Antibody Fv variants against the tail terminator

How does an antibody grip a surface where oily and polar groups sit side by side? This site on the tail terminator protein spans helix, strands and loops, mixing aromatic rings and prolines with glutamine, asparagine and arginine. A binder has to cover the nonpolar patches without leaving buried polar groups short of partners. All structures and binding effects here are computed predictions, with no experimental measurement behind them.

Target sequence: MSYTTDIVEGLAELLDEQGLGTYGPPDEPYPSDGTAIVIGFMPAAPDPVICLTPYPVEDTGGTDAITAVQVRMRAGRDPRKVYALADAVLSLLHGREHFRLRGVPVALMWRQSEAQLGLDSTGRMEMSANYYARTTRPGPNAYE

Starting Fv: VH: EVTLKESGPALVKPTQTLTLTCTFSGFSLSTDDNHVGWIRQPPGKALEWLANIWWNDGKVYNPSLKNRLTISKDTSKNQVVLTMTNMDPVDTATYYCARYRLGKDAVWGQGTMVTVSS VL: DIQMTQSPSSLSASVGDRVTITCLASEDIFYGLAWYQQKPGKAPKLLIYAASILESGVPSRFSGSGSGTDYTLTISSLQPEDFATYYCQQLWGASFTFGGGTKVEIK

A model of the two together, with the target as the first chain:
Amino acid sequence: MSYTTDIVEGLAELLDEQGLGTYGPPDEPYPSDGTAIVIGFMPAAPDPVICLTPYPVEDTGGTDAITAVQVRMRAGRDPRKVYALADAVLSLLHGREHFRLRGVPVALMWRQSEAQLGLDSTGRMEMSANYYARTTRPGPNAYE
Amino acid sequence: EVTLKESGPALVKPTQTLTLTCTFSGFSLSTDDNHVGWIRQPPGKALEWLANIWWNDGKVYNPSLKNRLTISKDTSKNQVVLTMTNMDPVDTATYYCARYRLGKDAVWGQGTMVTVSS
Amino acid sequence: DIQMTQSPSSLSASVGDRVTITCLASEDIFYGLAWYQQKPGKAPKLLIYAASILESGVPSRFSGSGSGTDYTLTISSLQPEDFATYYCQQLWGASFTFGGGTKVEIK
């Protein structure tokens, strides 16, 4: 069981529960008529995708930690649709307090930064948004 | 075009501190999804990851070496620096730096050979 | 830290053979895997990233597949220039660990 995996899969599940897309098993086909929520890798299809990639920030030495998740987004060739998707993710996650991602307590989540990544090889606009989560990291030697 | 080049001493004596510099071009480590890692390869042996630094100054070290490694960046000079303390002959290796992007490709430098001997 | 078990450690093959190399991760790595080719005295060359995406300029005889903890590099018809050592690297965990390598030798 991994702290990082709990955060990123917990986030994928939260996005699914809140109607921003479908997070499913890796061996099943992506939704034909909705946004796919994926981890680590942007697939070629479907057009609308939310891709979650975690990366480190810095631990404080106690149970207090900051973990980052980059949210990469695509929504087809109309760039207004990816802007709308990015706004929906922002509305859900930015300033969200006191919740859990697969049992990991999250005190606060916020958007640290956002970027337009330009068009992919098939003319679809991509965006990224970096979300930071202040969490309580489980561990045998942690202090409060 | 993305390029990376490692520089530093070719010879280091045991117990000395090694400082390696990765100088790069074609990307920035200030506001992108780029991150830089250091890897080494002892002669005839497998590749071993050493450390990473992200654009947000996040840092991670190989746990078996973390007490000996320090990684830092100077984004104005397009450089990443690795320092490794208490060098030993078993640390003789070719040292590489590489640029990674989250969930995407990697570009490697040519490497620099470091020999540790008295 | 995520351990990568690469197999086989070496193999002998002839030109035209289909070659398969596997990497097993100690935990799920969510397609965060790169494959490299390395010839003696040279830096590793990226072949495949994100488990299955061919790097620009890499011949289509190379392919990557897998998910979860189990990943495979396939060379569909081995060519003389493909005799080299191959490495996987996981890029999911914070520590970007490598497999032990697979030396592909001429039979």

HC and LC mark the binder's heavy and light chains, and residues without a chain label belong to the target. Numbering is sequential along each chain. Each variant is compared with the parent, the best design so far.

1. HC W55V+L102S: keep or toss, binding-wise? Toss; predicted binding worsens. In the parent, HC W55 rests against target Y55, while HC L102 contacts T53, Y55 and Q70 and hydrogen-bonds to R72 through the backbone. Both replacements are smaller and plausibly leave this patch less covered, but the variant cannot be placed reliably on the target.

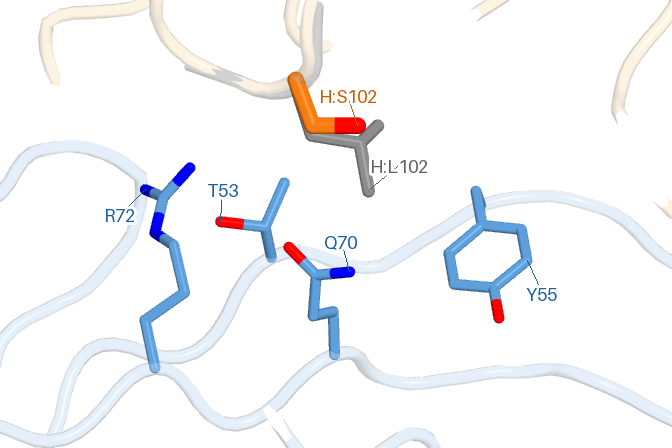
HC L102S is laid onto the parent's pose, with the old side chain gray, the new one orange, and target T53, Y55, Q70 and R72 blue. These views use one predicted model apiece and draw its polar contacts as dashes; the description keeps to bonds found in a majority of the models.

2. Does HC N56D+L102V help or hurt? It hurts predicted binding. HC N56 lies against Y55 and hydrogen-bonds to Y132. Aspartate trades its amide donor for a charge, while valine shortens the reach of HC 102. Either could be costly, though the new contacts are uncertain.

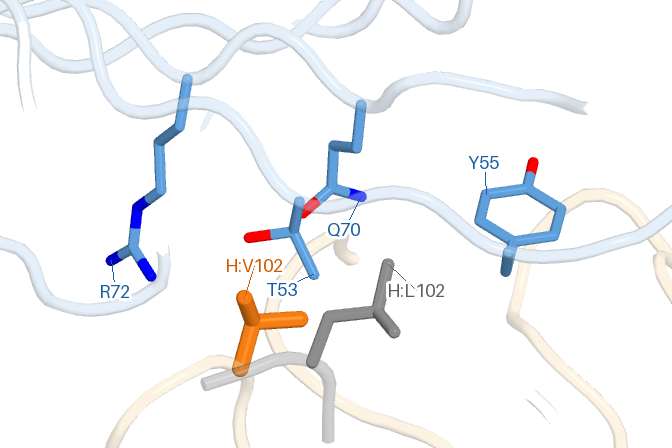
HC L102V is shown with target T53, Y55, Q70 and R72.

3. If we swap in HC W54S, does the binder hold on any differently? Yes, it is predicted to hold less well. The tryptophan lies across Y55 and P56, and the serine variant has no dependable pose. This lone mutation suggests that a broad ring is valuable against the tyrosine and proline.

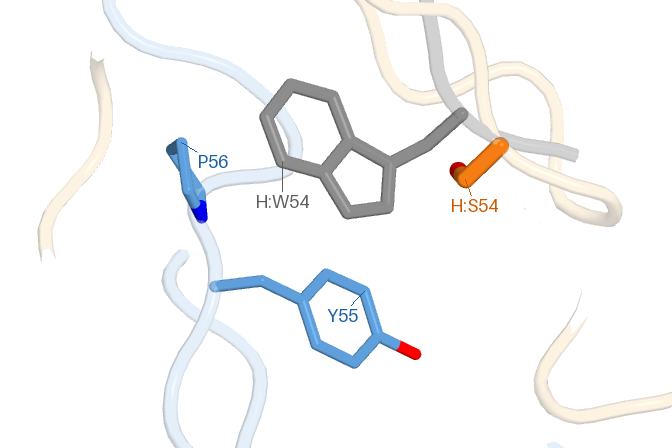
HC W54S is shown beside target Y55 and P56.

4. Does HC N56D+L102F favor or disfavor binding? It disfavors binding in the model. The variant's position is unresolved, so the fate of the parent's contacts around Y55 is unknown. A rigid ring may fit poorly at HC 102, but HC N56D, shared with variant 2, could explain both results.

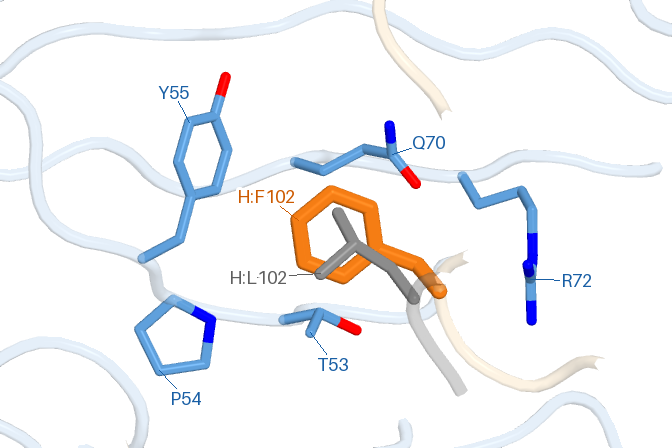
HC L102F appears with target T53, P54, Y55, Q70 and R72.

5. Is LC I53K+W92N one to keep or toss? Toss; computed binding worsens. LC I53 only grazes F41, whereas LC W92 covers the nonpolar V8, I39 and P54. Losing that cover seems the likelier cost, but there is no trustworthy pose, and the added lysine may contribute.

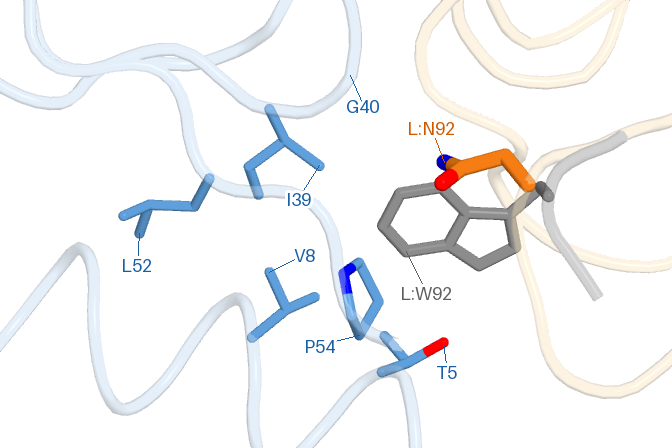
LC W92N is shown near target V8, I39 and P54.

6. Does HC K104H + LC Y31R help or hurt? It helps predicted binding greatly, and this variant becomes the parent. HC K104 brushes R72 and E126, while the histidine makes no lasting contact. LC Y31 presses against F41, which the arginine only skims. Removing a positive charge near R72 might ease repulsion, but the contacts do not explain so large a gain.

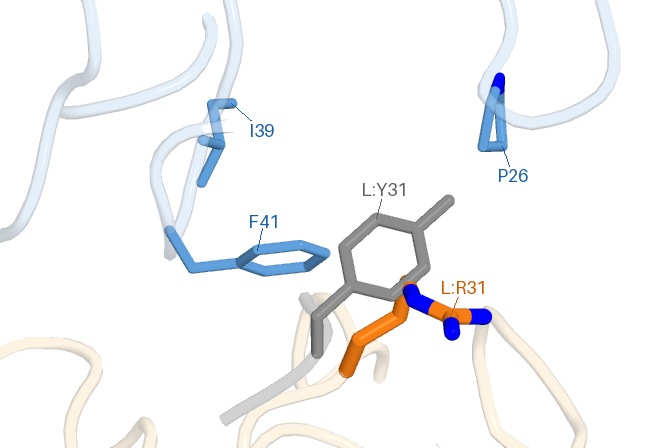
LC Y31R is shown with target P26, I39 and F41.

7. With HC W55S+V60W swapped in, does the hold change? Yes, the predicted hold is far weaker. In the parent, HC W55 meets Y55 and HC V60 meets P56. Serine may uncover the first and tryptophan may crowd the second, although no reliable structure emerges to check either idea.

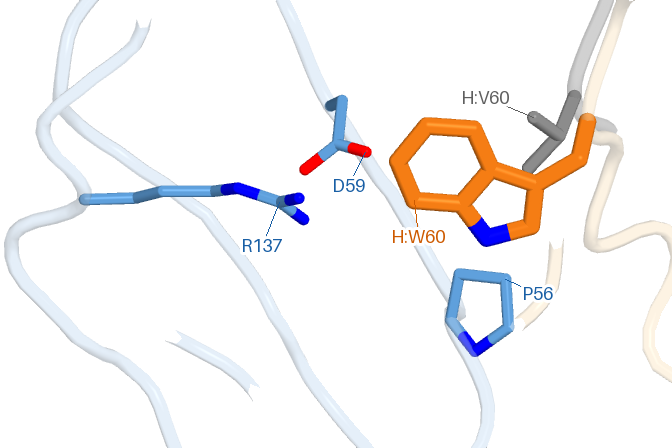
HC V60W appears with target P56, D59 and R137.

8. Does LC W92Y favor or disfavor binding? It does neither in the prediction, so the parent stays. Tyrosine retains the packing against I39 and P54, gives up V8 and adds a hydrogen bond to T5. A smaller aromatic ring with a polar tip appears to be a fair exchange here.

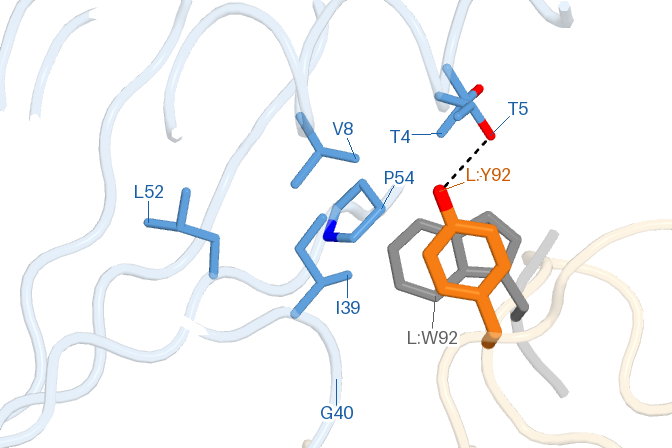
LC W92Y is shown among target T5, V8, I39 and P54.

9. LC G32L: keep or toss? Keep; predicted binding improves, and the mutation joins the parent. The binder's glycine has no persistent contact, whereas leucine settles against target G40. Since G40 has no side chain, the leucine probably fills open space over the target's backbone.

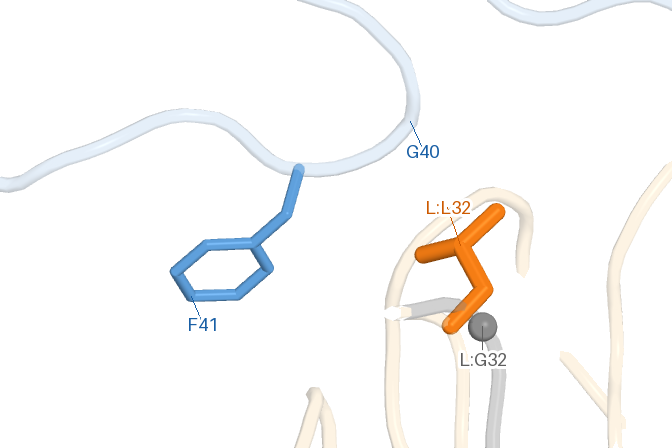
LC G32L is shown beside target G40 and F41.

10. Does LC E27N help or hurt? Neither; computed binding is about the same, and the glutamate stays. Its hydrogen bond to S2 gives way to one from asparagine to T5. One polar contact seems to stand in for the other, with little need for the charge.

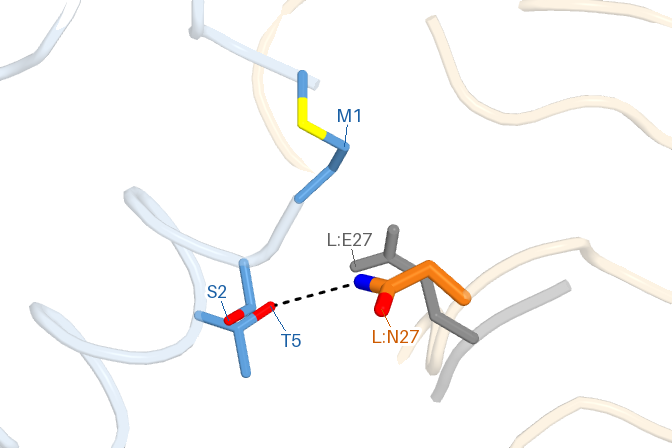
LC E27N appears with target M1, S2 and T5.

11. If we swap in HC G103W + LC L32R, is the hold any different? Yes, it is expected to weaken. HC G103 lightly touches G40 and F41, while the tryptophan leans on R72. The arginine at LC 32 keeps the G40 packing and adds a hydrogen bond to that residue's backbone. These added contacts do not explain the decline; strain or a partly buried charge might.

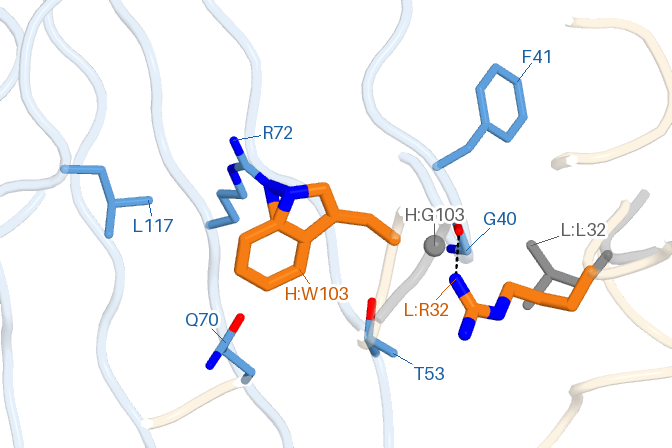
HC G103W + LC L32R is shown with target G40, F41 and R72.

12. Is binding favored or disfavored by HC W54Y+W55K? It is strongly disfavored in the model. HC Y54 still covers Y55 and P56, but HC K55 merely brushes Y55 and S113, where tryptophan packs against Y55. Elsewhere, HC D33 gains a hydrogen bond to Q70, HC H104 bonds to and lies against R72, and HC D32 loses its backbone hydrogen bond with Q70. Lost packing at HC 55 is the likeliest cause, though it is not isolated.

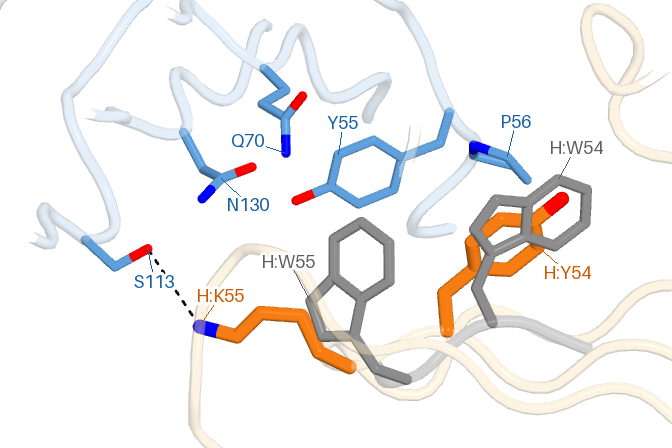
HC W54Y+W55K is shown with target Y55, P56, Q70 and S113.

13. Should we keep or toss HC D33G+L102M? Keep; modelled binding improves, making this the parent. Glycine drops the aspartate's faint contact with R72. HC L102 by now contacts only T53 and Q70; methionine keeps both and recovers the Y55 packing and the backbone hydrogen bond with R72. HC D32 also swaps its backbone hydrogen bond with Q70 for a side-chain one and meets A115. A flexible methionine and a freer loop may both improve the fit.

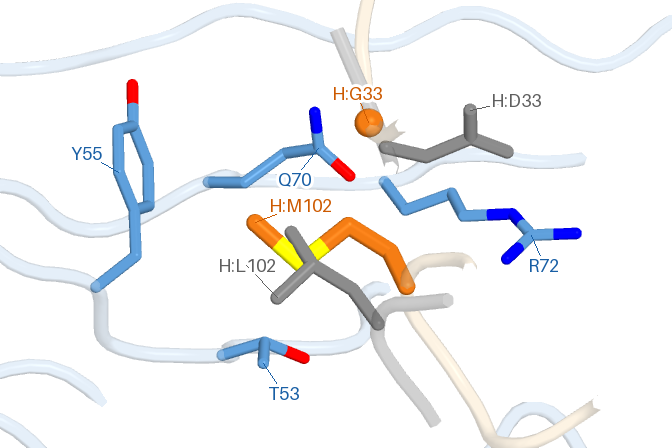
HC D33G+L102M appears with target T53, Y55, Q70 and R72.

14. Does LC R31K help or hurt? Neither, by prediction, so arginine remains. It has only glancing contact with P26 and Y30 in this parent, while lysine hydrogen-bonds to the backbone of P26. Competition from water may leave that bond worth little.

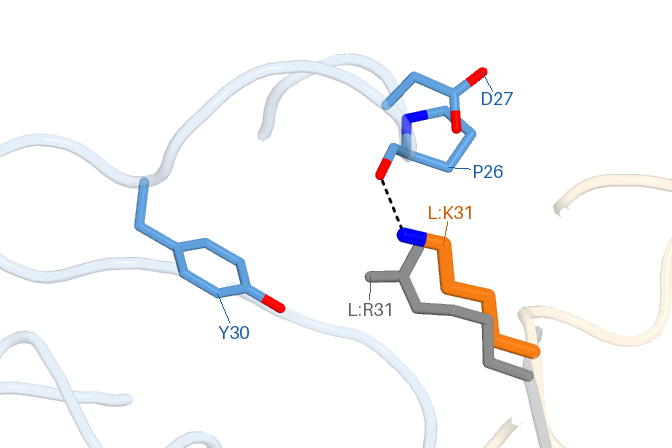
LC R31K is shown near target P26, D27 and Y30.

15. Does the binder hold on differently with HC G58T + LC I53T? Yes, its predicted hold is much weaker. HC G58 hardly reaches P56, whereas threonine packs there and bonds to its backbone. However, HC W54 loses its P56 packing, HC N56 its bond to that backbone, and HC D32 its contact with A115. LC T53 also only grazes F41, against which the parent's isoleucine sits. The new contact may displace better ones while the F41 patch loses nonpolar cover.

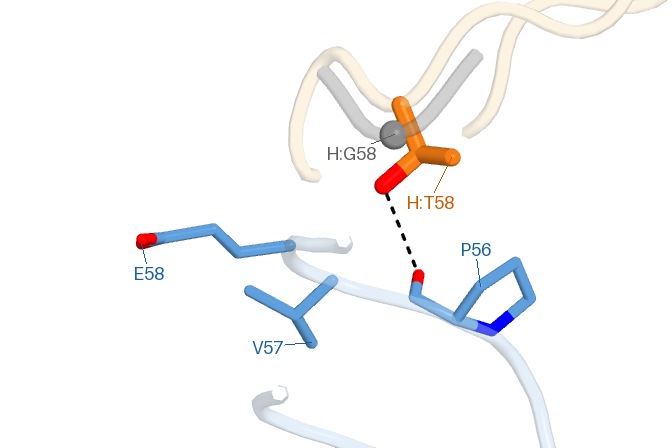
HC G58T is shown beside target P56, V57 and E58.

16. Does HC W55I+M102Q favor or disfavor binding? It strongly disfavors predicted binding. Both parent residues contact Y55, and HC M102 also engages T53, Q70 and R72. The variant's placement is too uncertain to assign contacts, but removing a ring and adding a polar amide could each weaken packing around Y55.

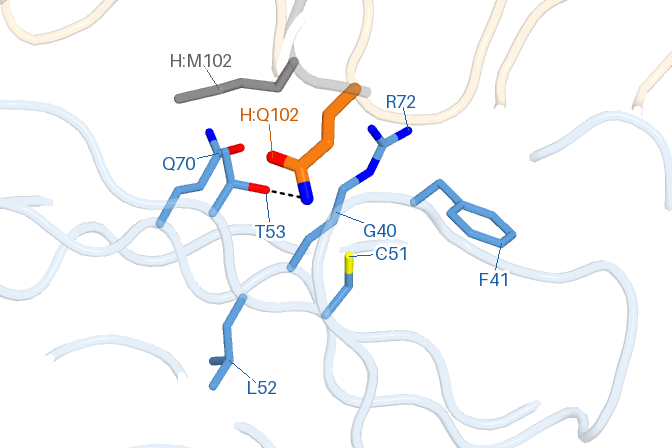
HC M102Q appears with target F41, T53, Q70 and R72.

The best design overall is variant 13, which carries HC D33G+L102M+K104H and LC Y31R+G32L. It is predicted to bind far better than the start, and its interface is modelled with confidence.

Final Fv: VH: EVTLKESGPALVKPTQTLTLTCTFSGFSLSTDGNHVGWIRQPPGKALEWLANIWWNDGKVYNPSLKNRLTISKDTSKNQVVLTMTNMDPVDTATYYCARYRMGHDAVWGQGTMVTVSS VL: DIQMTQSPSSLSASVGDRVTITCLASEDIFRLLAWYQQKPGKAPKLLIYAASILESGVPSRFSGSGSGTDYTLTISSLQPEDFATYYCQQLWGASFTFGGGTKVEIK

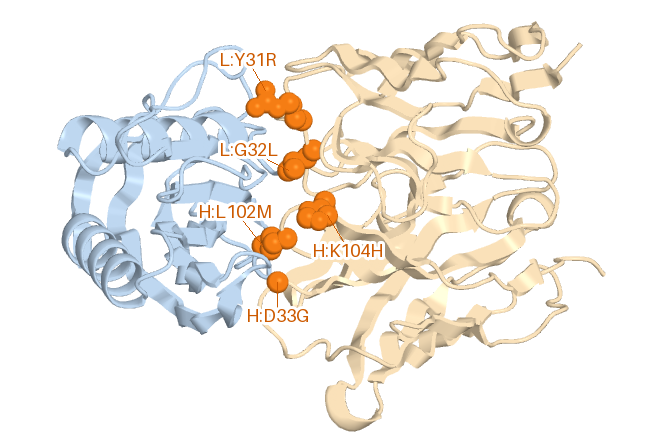
The whole final complex shows the target in pale blue, the binder in pale orange and side chains that differ from the start as orange spheres.

What does this target want from a binder? Around target Y55 and P56, the predictions favor large aromatics at HC 54 and HC 55, a compact valine at HC 60 and a flexible, nonpolar methionine at HC 102. Polar partners complete this patch: HC N56 hydrogen-bonds to Y132 and the P56 backbone, and HC D32 to Q70, S128 and N130.

On the light chain, they favor an aromatic at LC 92, tryptophan or tyrosine, over I39 and P54, and leucine at LC 32 over G40. LC F30 covers T5, E9 and I39, while LC Y49, LC A50 and LC I53 gather around F41. Histidine at HC 104 is favored together with arginine or lysine at LC 31, for reasons the contacts leave unclear.

The predictions argue against serine at HC 54. On the evidence of paired mutations only, they also discourage removing the ring at HC 55 or LC 92, putting polar residues at HC 102 or LC 53, adding charge at HC 56 or LC 32, and adding bulk at HC 58, HC 60 or HC 103, even where it brings new contacts.